The target is an HMA domain-containing protein from Cyanobacteriota.

Target sequence: MTLQLTVPKLACSACANTITKAIQSIESTAKVQADPKTKLVSIETQAPETKIKEVIAAIGYPSV

Starting nanobody (VHH), numbered sequentially rather than by an antibody scheme: EVQLVESGGGLVQPGRSLTLSCAASGFTSSSDSMGWYRQAPGKQRELVAAIFDDTPYYADSVKGRFTISRDNAKNSIYLQMNSLRPEDTALYYCAAYIVSDDSFDEYWGQGTQVTVSS

Structure prediction before any mutation:
């Protein structure tokens, strides 16, 4: 399934990499595209959306 | 080795307050994220509060009642829980995330029980 989240604090490539690593800690094969310009994170994953949202919120990048 | 030790749980009446503490050892960076999760019987574990770089985040269910704080000199976080409700009854876990350029590591404590009951 593909999730698309808006992450207002996503501002740079370092932020995008941190978000990607956090999501991939839940599912190592998840495909993540995080774009600091649009603030959009697109995730192809089998993991529950609530778990994805929780991990990125916990590291300082809550989604809306 | 990273270790997280929770304390401060207990049995309290509704409307009362508790402060949870989590002491971390083995951490080498103050930029790490730390937080509190809880798991009630028959429910999935949920994020309660987290703190990253002195910026707190709260779940909607606890906003205005719970306050997370961090003492970087002691590698510790605290959760001040006010106006406790029976719905807050859960096993509370401290968690930490260590994020670097090439790794993401997750650590969990053993949990401290909070029971809110008259």
């Amino acid at each position: 399934m593909t999730l698309q989240l808006t992450v207002p604090k996503l501002a740079c490539s370092a932020c995008a990499n941190t978000i990607t690593k956090a999501i991939q800690s839940i599912e190592s094969t998840a495909k993540v595209q995080a774009d600091p310009k649009t603030k959009l994170v697109s995730i192809e994953t089998q993991a529950p959306e609530t778990k994805i949202k929780e991990v990125i919120a916990a590291i300082g990048y809550p989604s809306v | 080795e990273v270790q997280l030790v929770e304390s401060g749980g207990g049995l309290v009446q509704p409307g009362r307050s508790l402060t949870l503490s989590c002491a971390a050892s083995g951490f080498t960076s103050s930029s790490d994220s730390m937080g509190w999760y809880r798991q009630a019987p028959g429910k999935q574990r949920e994020l309660v509060a987290a703190i990253f770089d002195d910026t707190p985040y709260y779940a909607d269910s606890v906003k205005g009642r719970f306050t997370i704080s961090r003492d970087n000199a002691k590698n510790s976080i605290y959760l001040q829980m006010n106006s406790l409700r029976p719905e807050d009854t859960a096993l509370y876990y401290c968690a930490a995330y260590i994020v670097s350029d090439d790794s993401f590591d997750e650590y969990w404590g053993q949990g401290t029980q909070v029971t809110v009951s008259s």

All structures and mutational effects described here come from computation, and none has been measured experimentally.

## Round 1: Phe52Arg

In the Phe52Arg variant, predicted recognition of the target is improved over the starting design. Phe52, in the binder's CDR2, rests against target Ile59 and Gly60, where a helix gives way to a loop. Arginine instead forms hydrogen bonds to the backbone of target Ile59 and to target Tyr61. Helix ends often expose carbonyl groups, so this site plausibly rewards a long side chain that can donate hydrogen bonds. The variant becomes the incumbent, the design on which further mutations are made.

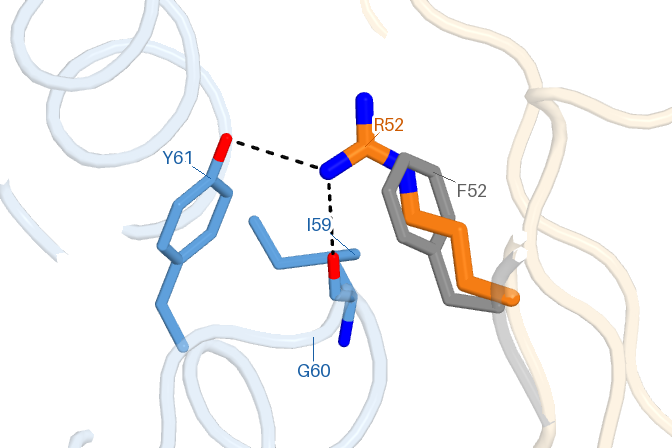
Phe52Arg, with the old side chain in gray, the new one in orange, and target Ile59, Gly60 and Tyr61 in blue. These views use one predicted model apiece and draw its polar contacts as dashes; the text follows the consensus of the predictions, so the two can differ.

## Round 2: Ser103Ala

Ser103Ala is probably indistinguishable from the incumbent in predicted binding. Both serine and alanine at this CDR3 position only graze target Lys21, which suggests that the hydroxyl contributes little. The binder keeps Ser103.

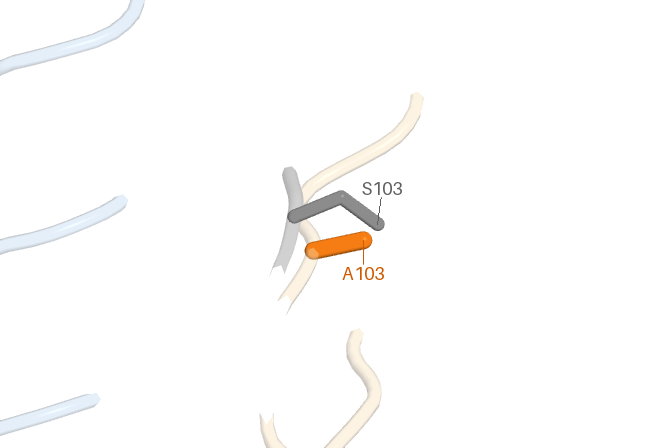
Ser103Ala, with no target residue near enough to be drawn.

## Round 3: Ser33Ala

Ser33Ala is a predicted gain for binding. Ser33, in CDR1, hydrogen-bonds to the backbone of target Ala58 and lies against target Ile59. Alanine gives up the bond but keeps the Ile59 contact. Nearby, binder Arg52 loses its bond to target Tyr61 and settles against Ile59, while binder Tyr97 reaches target Val55. A methyl group may suit this largely nonpolar patch better than a hydroxyl, which is costly to remove from water. Ala33 is carried forward.

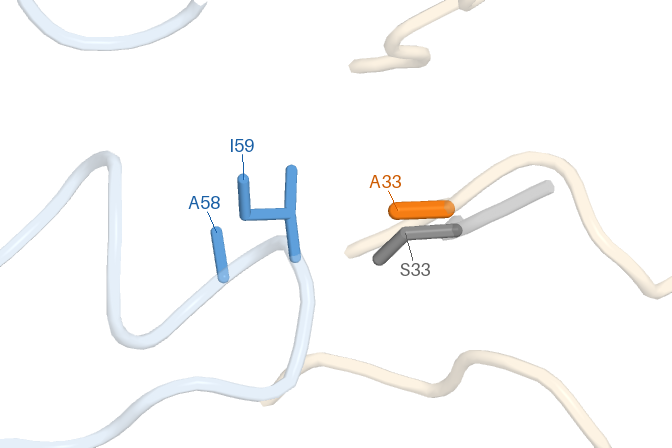
Ser33Ala beside target Ala58 and Ile59.

## Round 4: Ala33Val

In the Ala33Val variant, predicted recognition is far poorer than in the incumbent. Alanine sits directly against target Ile59, whereas with valine the binder cannot be placed reliably on the target. Both residues are nonpolar, so the likely difficulty is a lack of room for the branched side chain. The binder retains Ala33.

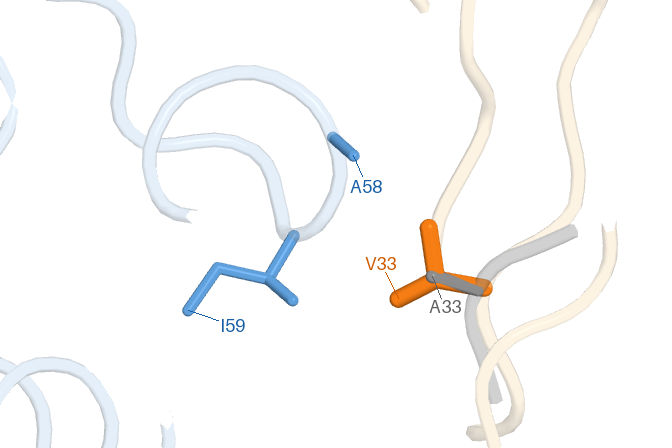
Ala33Val with target Ala58 and Ile59.

## Round 5: Asp54Thr

Asp54Thr is expected to bind about as well as the incumbent. Neither residue at this CDR2 position makes a persistent contact with the target, so the negative charge seems to matter little. The contact between binder Tyr97 and target Val55 disappears without evident cost. The mutation is not adopted.

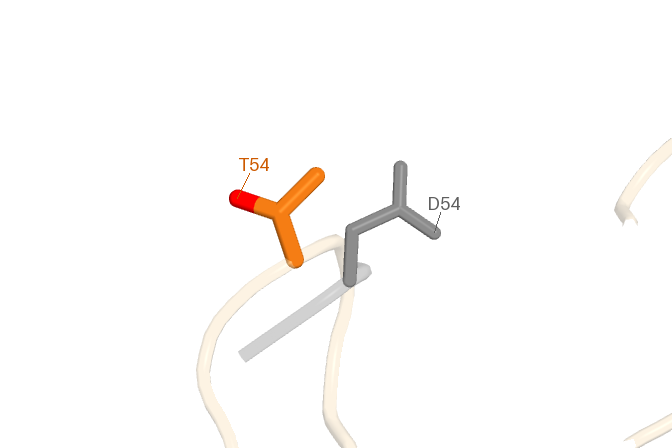
Asp54Thr, with no target residue within drawing distance.

## Round 6: Arg52Trp

Arg52Trp is a large predicted loss for binding. The incumbent's arginine both bonds to the backbone of target Ile59 and lies against that residue; tryptophan yields no dependable model of the complex. Its rigid indole may be too bulky for a site that accepts phenylalanine, and less able than arginine to aim a donor at the backbone. Arg52 stays in the binder.

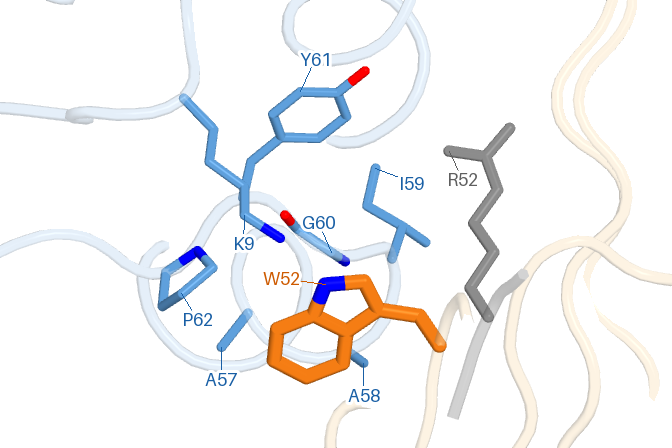
Arg52Trp with target Lys9 and the stretch from Ala57 to Pro62.

## Round 7: Ala33Leu

With Ala33Leu, modelled recognition falls far below that of the incumbent. The close fit of alanine against target Ile59 gives way to a complex whose arrangement is uncertain. Taken with the valine result, this points to a size limit at this CDR1 position, which admits serine and alanine but neither larger residue. The incumbent is unchanged.

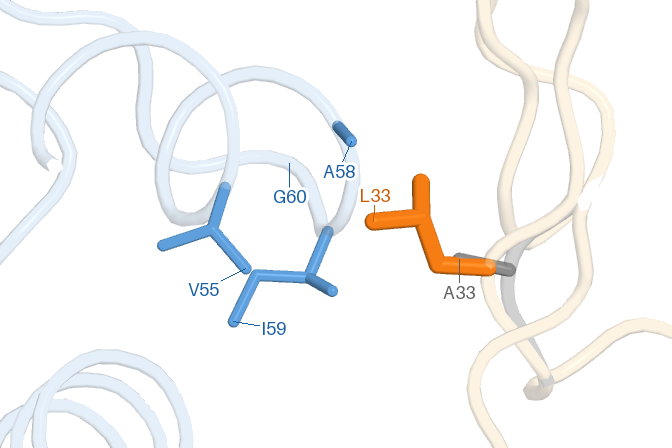
The Ala33Leu variant laid onto the earlier design's pose, with target Val55, Ala58, Ile59 and Gly60.

## Round 8: Ser100Glu

Ser100Glu is predicted to be neither tighter nor looser than the incumbent. Ser100, in CDR3, hydrogen-bonds through its backbone to target Lys21, whereas glutamate only brushes the lysine and forms no salt bridge despite its opposite charge. Binder Arg52 also loses its packing against target Ile59, and binder Tyr97 against target Val55. The contacts do not explain why these losses cost so little. Serine is kept.

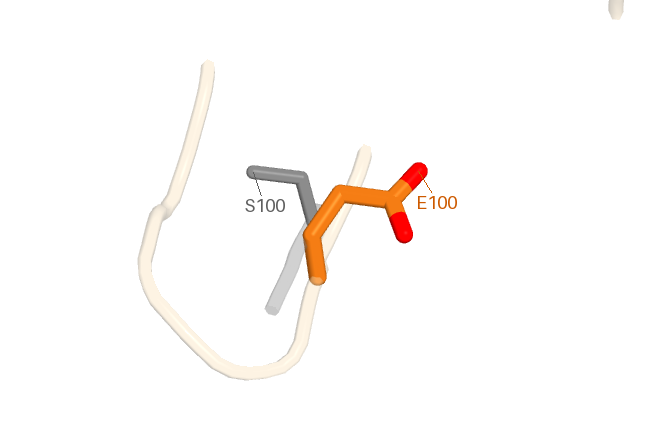
Ser100Glu, with no target residue close enough to appear.

## Round 9: Ser100Thr

Ser100Thr is computed to be binding-neutral. Threonine preserves the backbone hydrogen bond to target Lys21, an interaction that does not directly use the binder's side chain. The packing of binder Arg52 and Tyr97 lapses as in the previous round, again without apparent penalty. The incumbent stands.

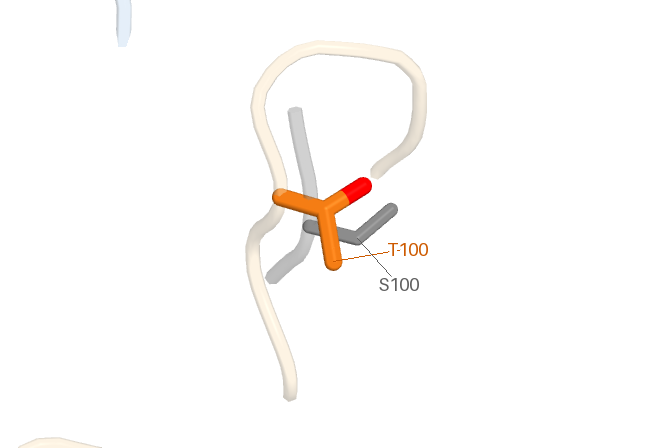
Ser100Thr, with no target residue in drawing range.

## Round 10: Arg52Leu

In the Arg52Leu variant, predicted recognition is much poorer than in the incumbent. A leucine side chain cannot reproduce arginine's hydrogen bond to the backbone of target Ile59, and no credible binding geometry emerges. The missing bond is unlikely to be the whole explanation, because the original phenylalanine also lacks it; leucine's branched shape may fit poorly as well. Arginine is retained.

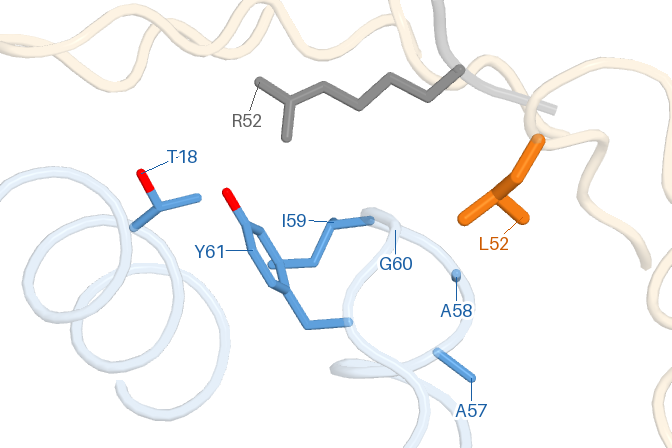
Arg52Leu with target Thr18 and the stretch from Ala57 to Tyr61.

## Round 11: Phe104Ile

Phe104Ile is predicted to bind more loosely than the incumbent. The ring of Phe104, in CDR3, spans two target helices, touching Lys21, Ala22 and Ser25 on one and Val55 and Ile59 on the other. Isoleucine reaches only the first, at Thr18, Lys21 and Ala22. Binder Arg52 also shifts onto target Gly60, losing its bond and packing with Ile59. In this background, the smaller side chain appears to weaken the hold on the second helix without adequate compensation. The mutation is set aside.

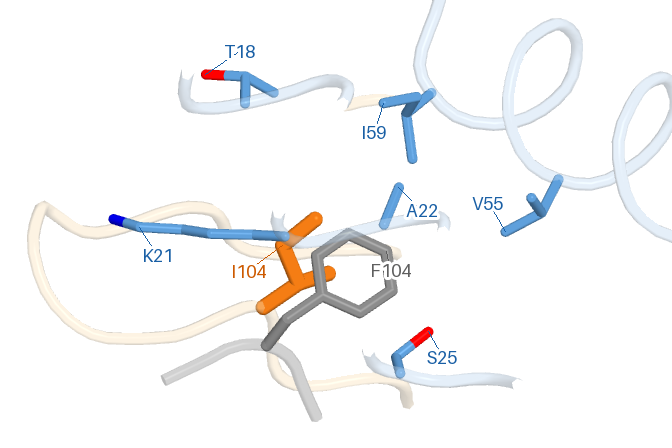
Phe104Ile among target Thr18, Lys21, Ala22, Ser25, Val55 and Ile59.

## Round 12: Pro56Ile

Pro56Ile is a large loss for predicted binding. Pro56, in CDR2, has no lasting contact with the target, yet its replacement leaves the binder without a well-defined placement. Direct contacts therefore do not account for the result. Proline restricts the backbone and may help to position binder Arg52 and Tyr57. It remains in the incumbent.

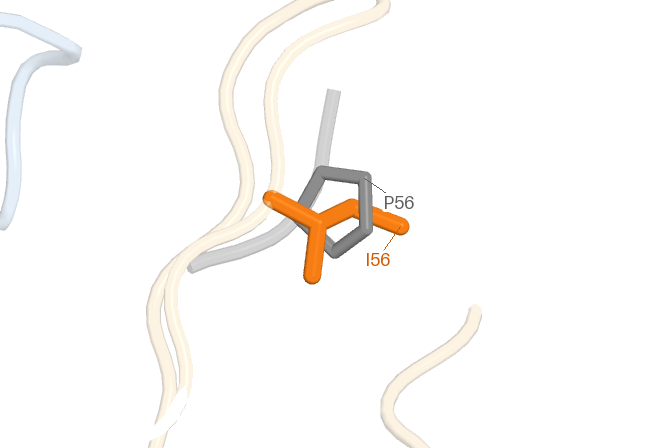
The Pro56Ile variant laid onto the earlier design's pose, with no target residue near enough to be drawn.

## Round 13: Val99Ile

In the Val99Ile variant, modelled recognition is improved over the incumbent. Val99, in CDR3, touches target Thr18 in the starting design but has no stable contact by this stage. Isoleucine, larger by one carbon, reaches both Thr18 and Ile59 of the target. The added length probably fills a gap between the two helices and buries more nonpolar surface. Ile99 joins Arg52 and Ala33 in the new incumbent.

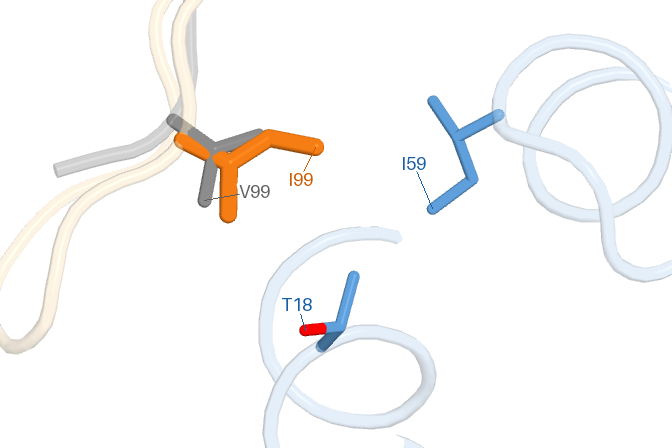
Val99Ile with target Thr18 and Ile59.

## Round 14: Arg52Leu

Arg52Leu, now made in the presence of Ile99, is expected to bind far more loosely than the incumbent. Arginine's hydrogen bond and packing at target Ile59 are removed, and the complex again cannot be modelled with confidence. The added CDR3 contacts evidently do not make leucine acceptable here, and the binder keeps Arg52.

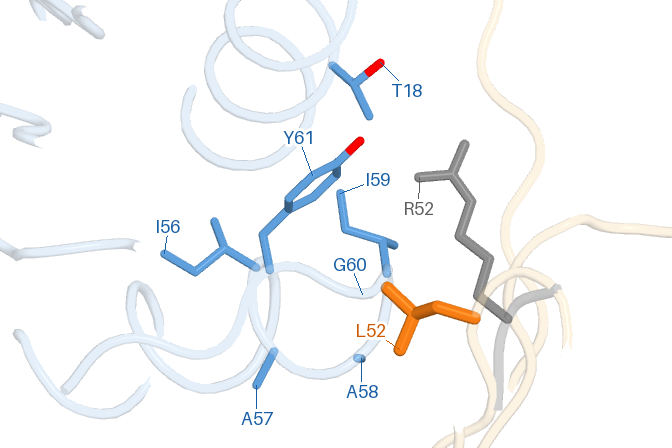
The Arg52Leu variant laid onto the earlier design's pose, with target Thr18 and Ile56 to Tyr61.

## Round 15: Tyr57Ala, Ser100Arg, Asp101Tyr and Ser103Tyr

Together, Tyr57Ala, Ser100Arg, Asp101Tyr and Ser103Tyr are a large predicted loss for binding. In the incumbent, Tyr57 of CDR2 covers target Ala57 and Pro62. In CDR3, the backbones of Ser100 and Asp101 bond to target Lys21, which Ser103 lightly touches. The variant has no reliable binding mode. Removing the aromatic cover could be responsible, as could adding bulk and positive charge near the lysine, but the effects cannot be separated. None of the four is kept.

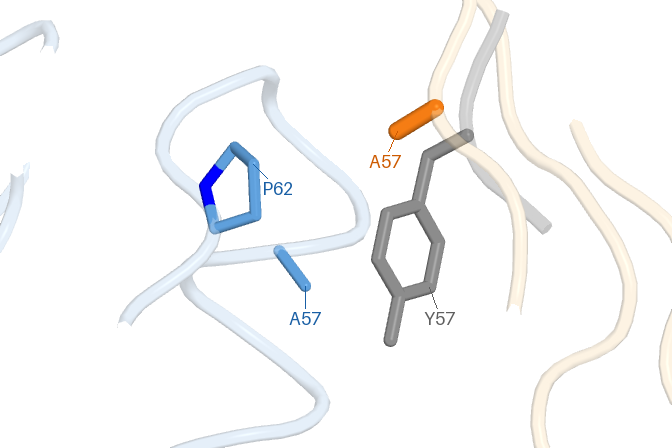
Tyr57Ala with target Ala57 and Pro62.

## Round 16: Ala50Trp

With Ala50Trp, computed recognition is far poorer than in the incumbent. Ala50, in CDR2, meets target Ala58, and a contact between two such short side chains implies a close approach of the backbones. Tryptophan gives no trustworthy complex, most likely because its ring cannot fit in this space. Alanine is retained.

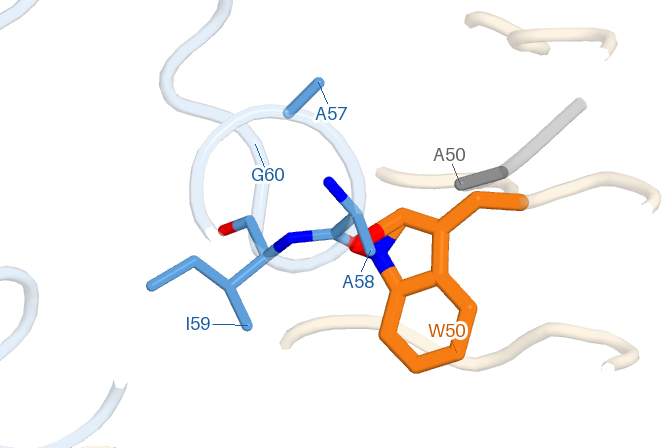
Ala50Trp with target Ala57, Ala58, Ile59 and Gly60.

## Round 17: Ala50Ile

Ala50Ile is predicted to be far looser than the incumbent. The binder adopts a different pose, in which its residue 50 leaves target Ala58 and only skims target Ser25 and Ile26. As with tryptophan, excess volume is the probable cause, and even a medium-sized side chain seems incompatible with the original arrangement. The incumbent keeps Ala50.

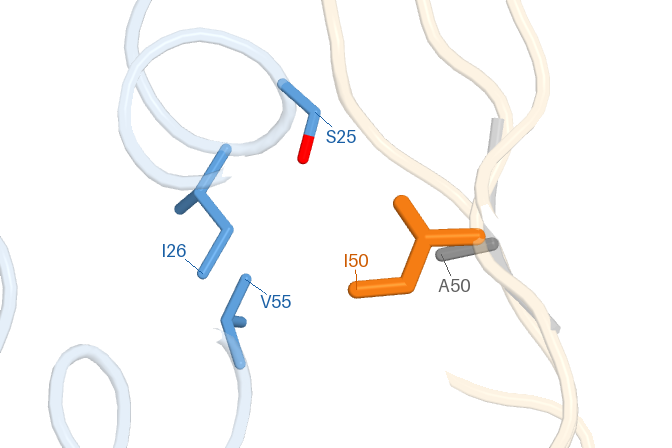
Ala50Ile, with the old binder laid onto the new pose near target Ser25, Ile26 and Val55.

## Round 18: Ser100Leu

Ser100Leu is binding-neutral in the prediction. Leucine maintains the backbone hydrogen bond to target Lys21 and adds no new contact. Acidic, polar and nonpolar replacements all fare alike at this position, suggesting that its side chain plays little part in the interface. Serine remains.

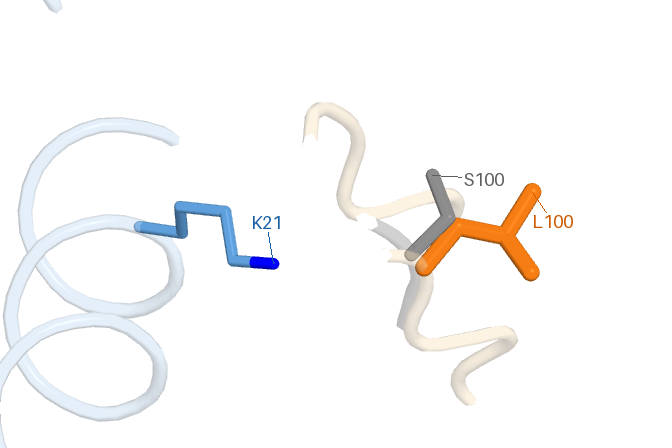
Ser100Leu beside target Lys21.

## Round 19: Tyr97Ile, Phe104Val, Asp105Thr and Glu106Arg

In the variant combining Tyr97Ile, Phe104Val, Asp105Thr and Glu106Arg, predicted recognition is improved over the incumbent. All four lie in CDR3. Where Tyr97 contacts target Ala58 and Ile59, isoleucine keeps only Ile59. Val104 retains target Lys21 and Ala22 but gives up Ser25, Val55 and Ile59. Binder residue 105 has no regular contact before or after. Arg106, replacing a glutamate that does not steadily engage the target, hydrogen-bonds to both the backbone and the side chain of target Ser25. Elsewhere, binder Ile99 leaves target Thr18, and binder Ser100 and Asp101 lose their backbone bonds to target Lys21.

The new polar attachment may offset the reduced packing, which would explain why a smaller residue at binder position 104 is accepted here but not in round 11. No mutation is tested alone, however, so the gain belongs to the set, and all four are carried forward.

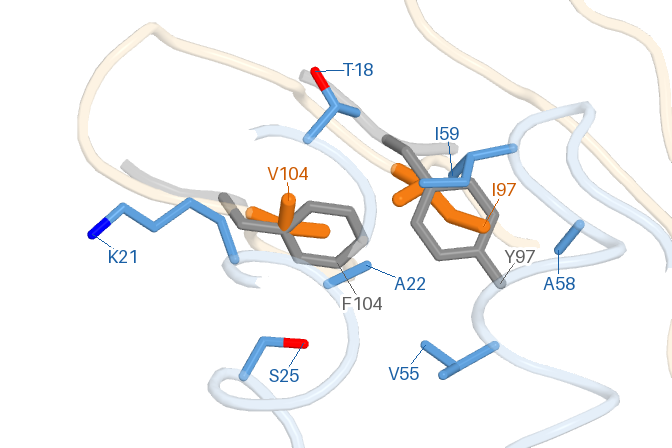
Phe104Val and Tyr97Ile with target Thr18, Lys21, Ala22, Ser25, Val55, Ala58 and Ile59.

## The resulting design

The best design overall carries Ser33Ala, Phe52Arg, Tyr97Ile, Val99Ile, Phe104Val, Asp105Thr and Glu106Arg. It is predicted to bind far better than the starting nanobody, and its interface is modelled with confidence.

Final sequence: EVQLVESGGGLVQPGRSLTLSCAASGFTSSSDAMGWYRQAPGKQRELVAAIRDDTPYYADSVKGRFTISRDNAKNSIYLQMNSLRPEDTALYYCAAIIISDDSVTRYWGQGTQVTVSS

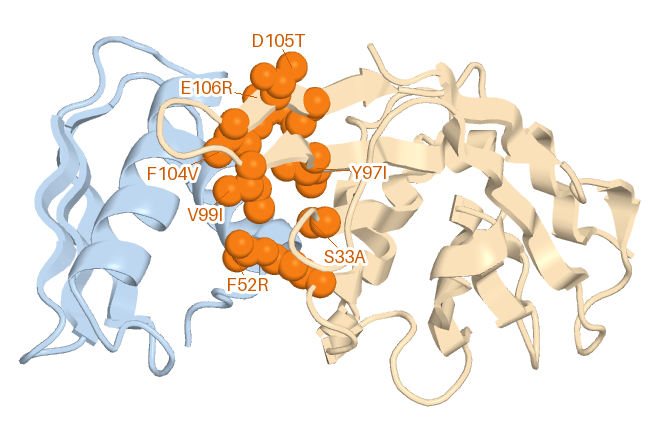
The final complex, with the target in pale blue, the binder in pale orange and the side chains that differ from the start as orange spheres.

The predictions favor a binder that closely surrounds target Ala58 and Ile59. Alanine is preferred at binder positions 33 and 50, where space appears scarce, and isoleucine at 99, where extra reach seems to help. At 52 they favor arginine, which both lies against target Ile59 and bonds to its backbone. Binder Tyr57 extends the interface over target Ala57 and Pro62, while framework Arg45 and Leu47, neither of them varied, engage target Lys51, Glu54 and Ala58.

On the target helix bearing Lys21, Ala22 and Ser25, phenylalanine is favored over isoleucine at binder position 104 when nothing else changes. The combination of Ile97, Val104, Thr105 and Arg106, with its hydrogen bonds to target Ser25, is favored further still. The single mutations tried at binder positions 54, 100 and 103 make little difference. The predictions argue against larger side chains at 33 or 50, leucine or tryptophan at 52, and isoleucine in place of binder Pro56, which appears to matter even without a steady contact of its own.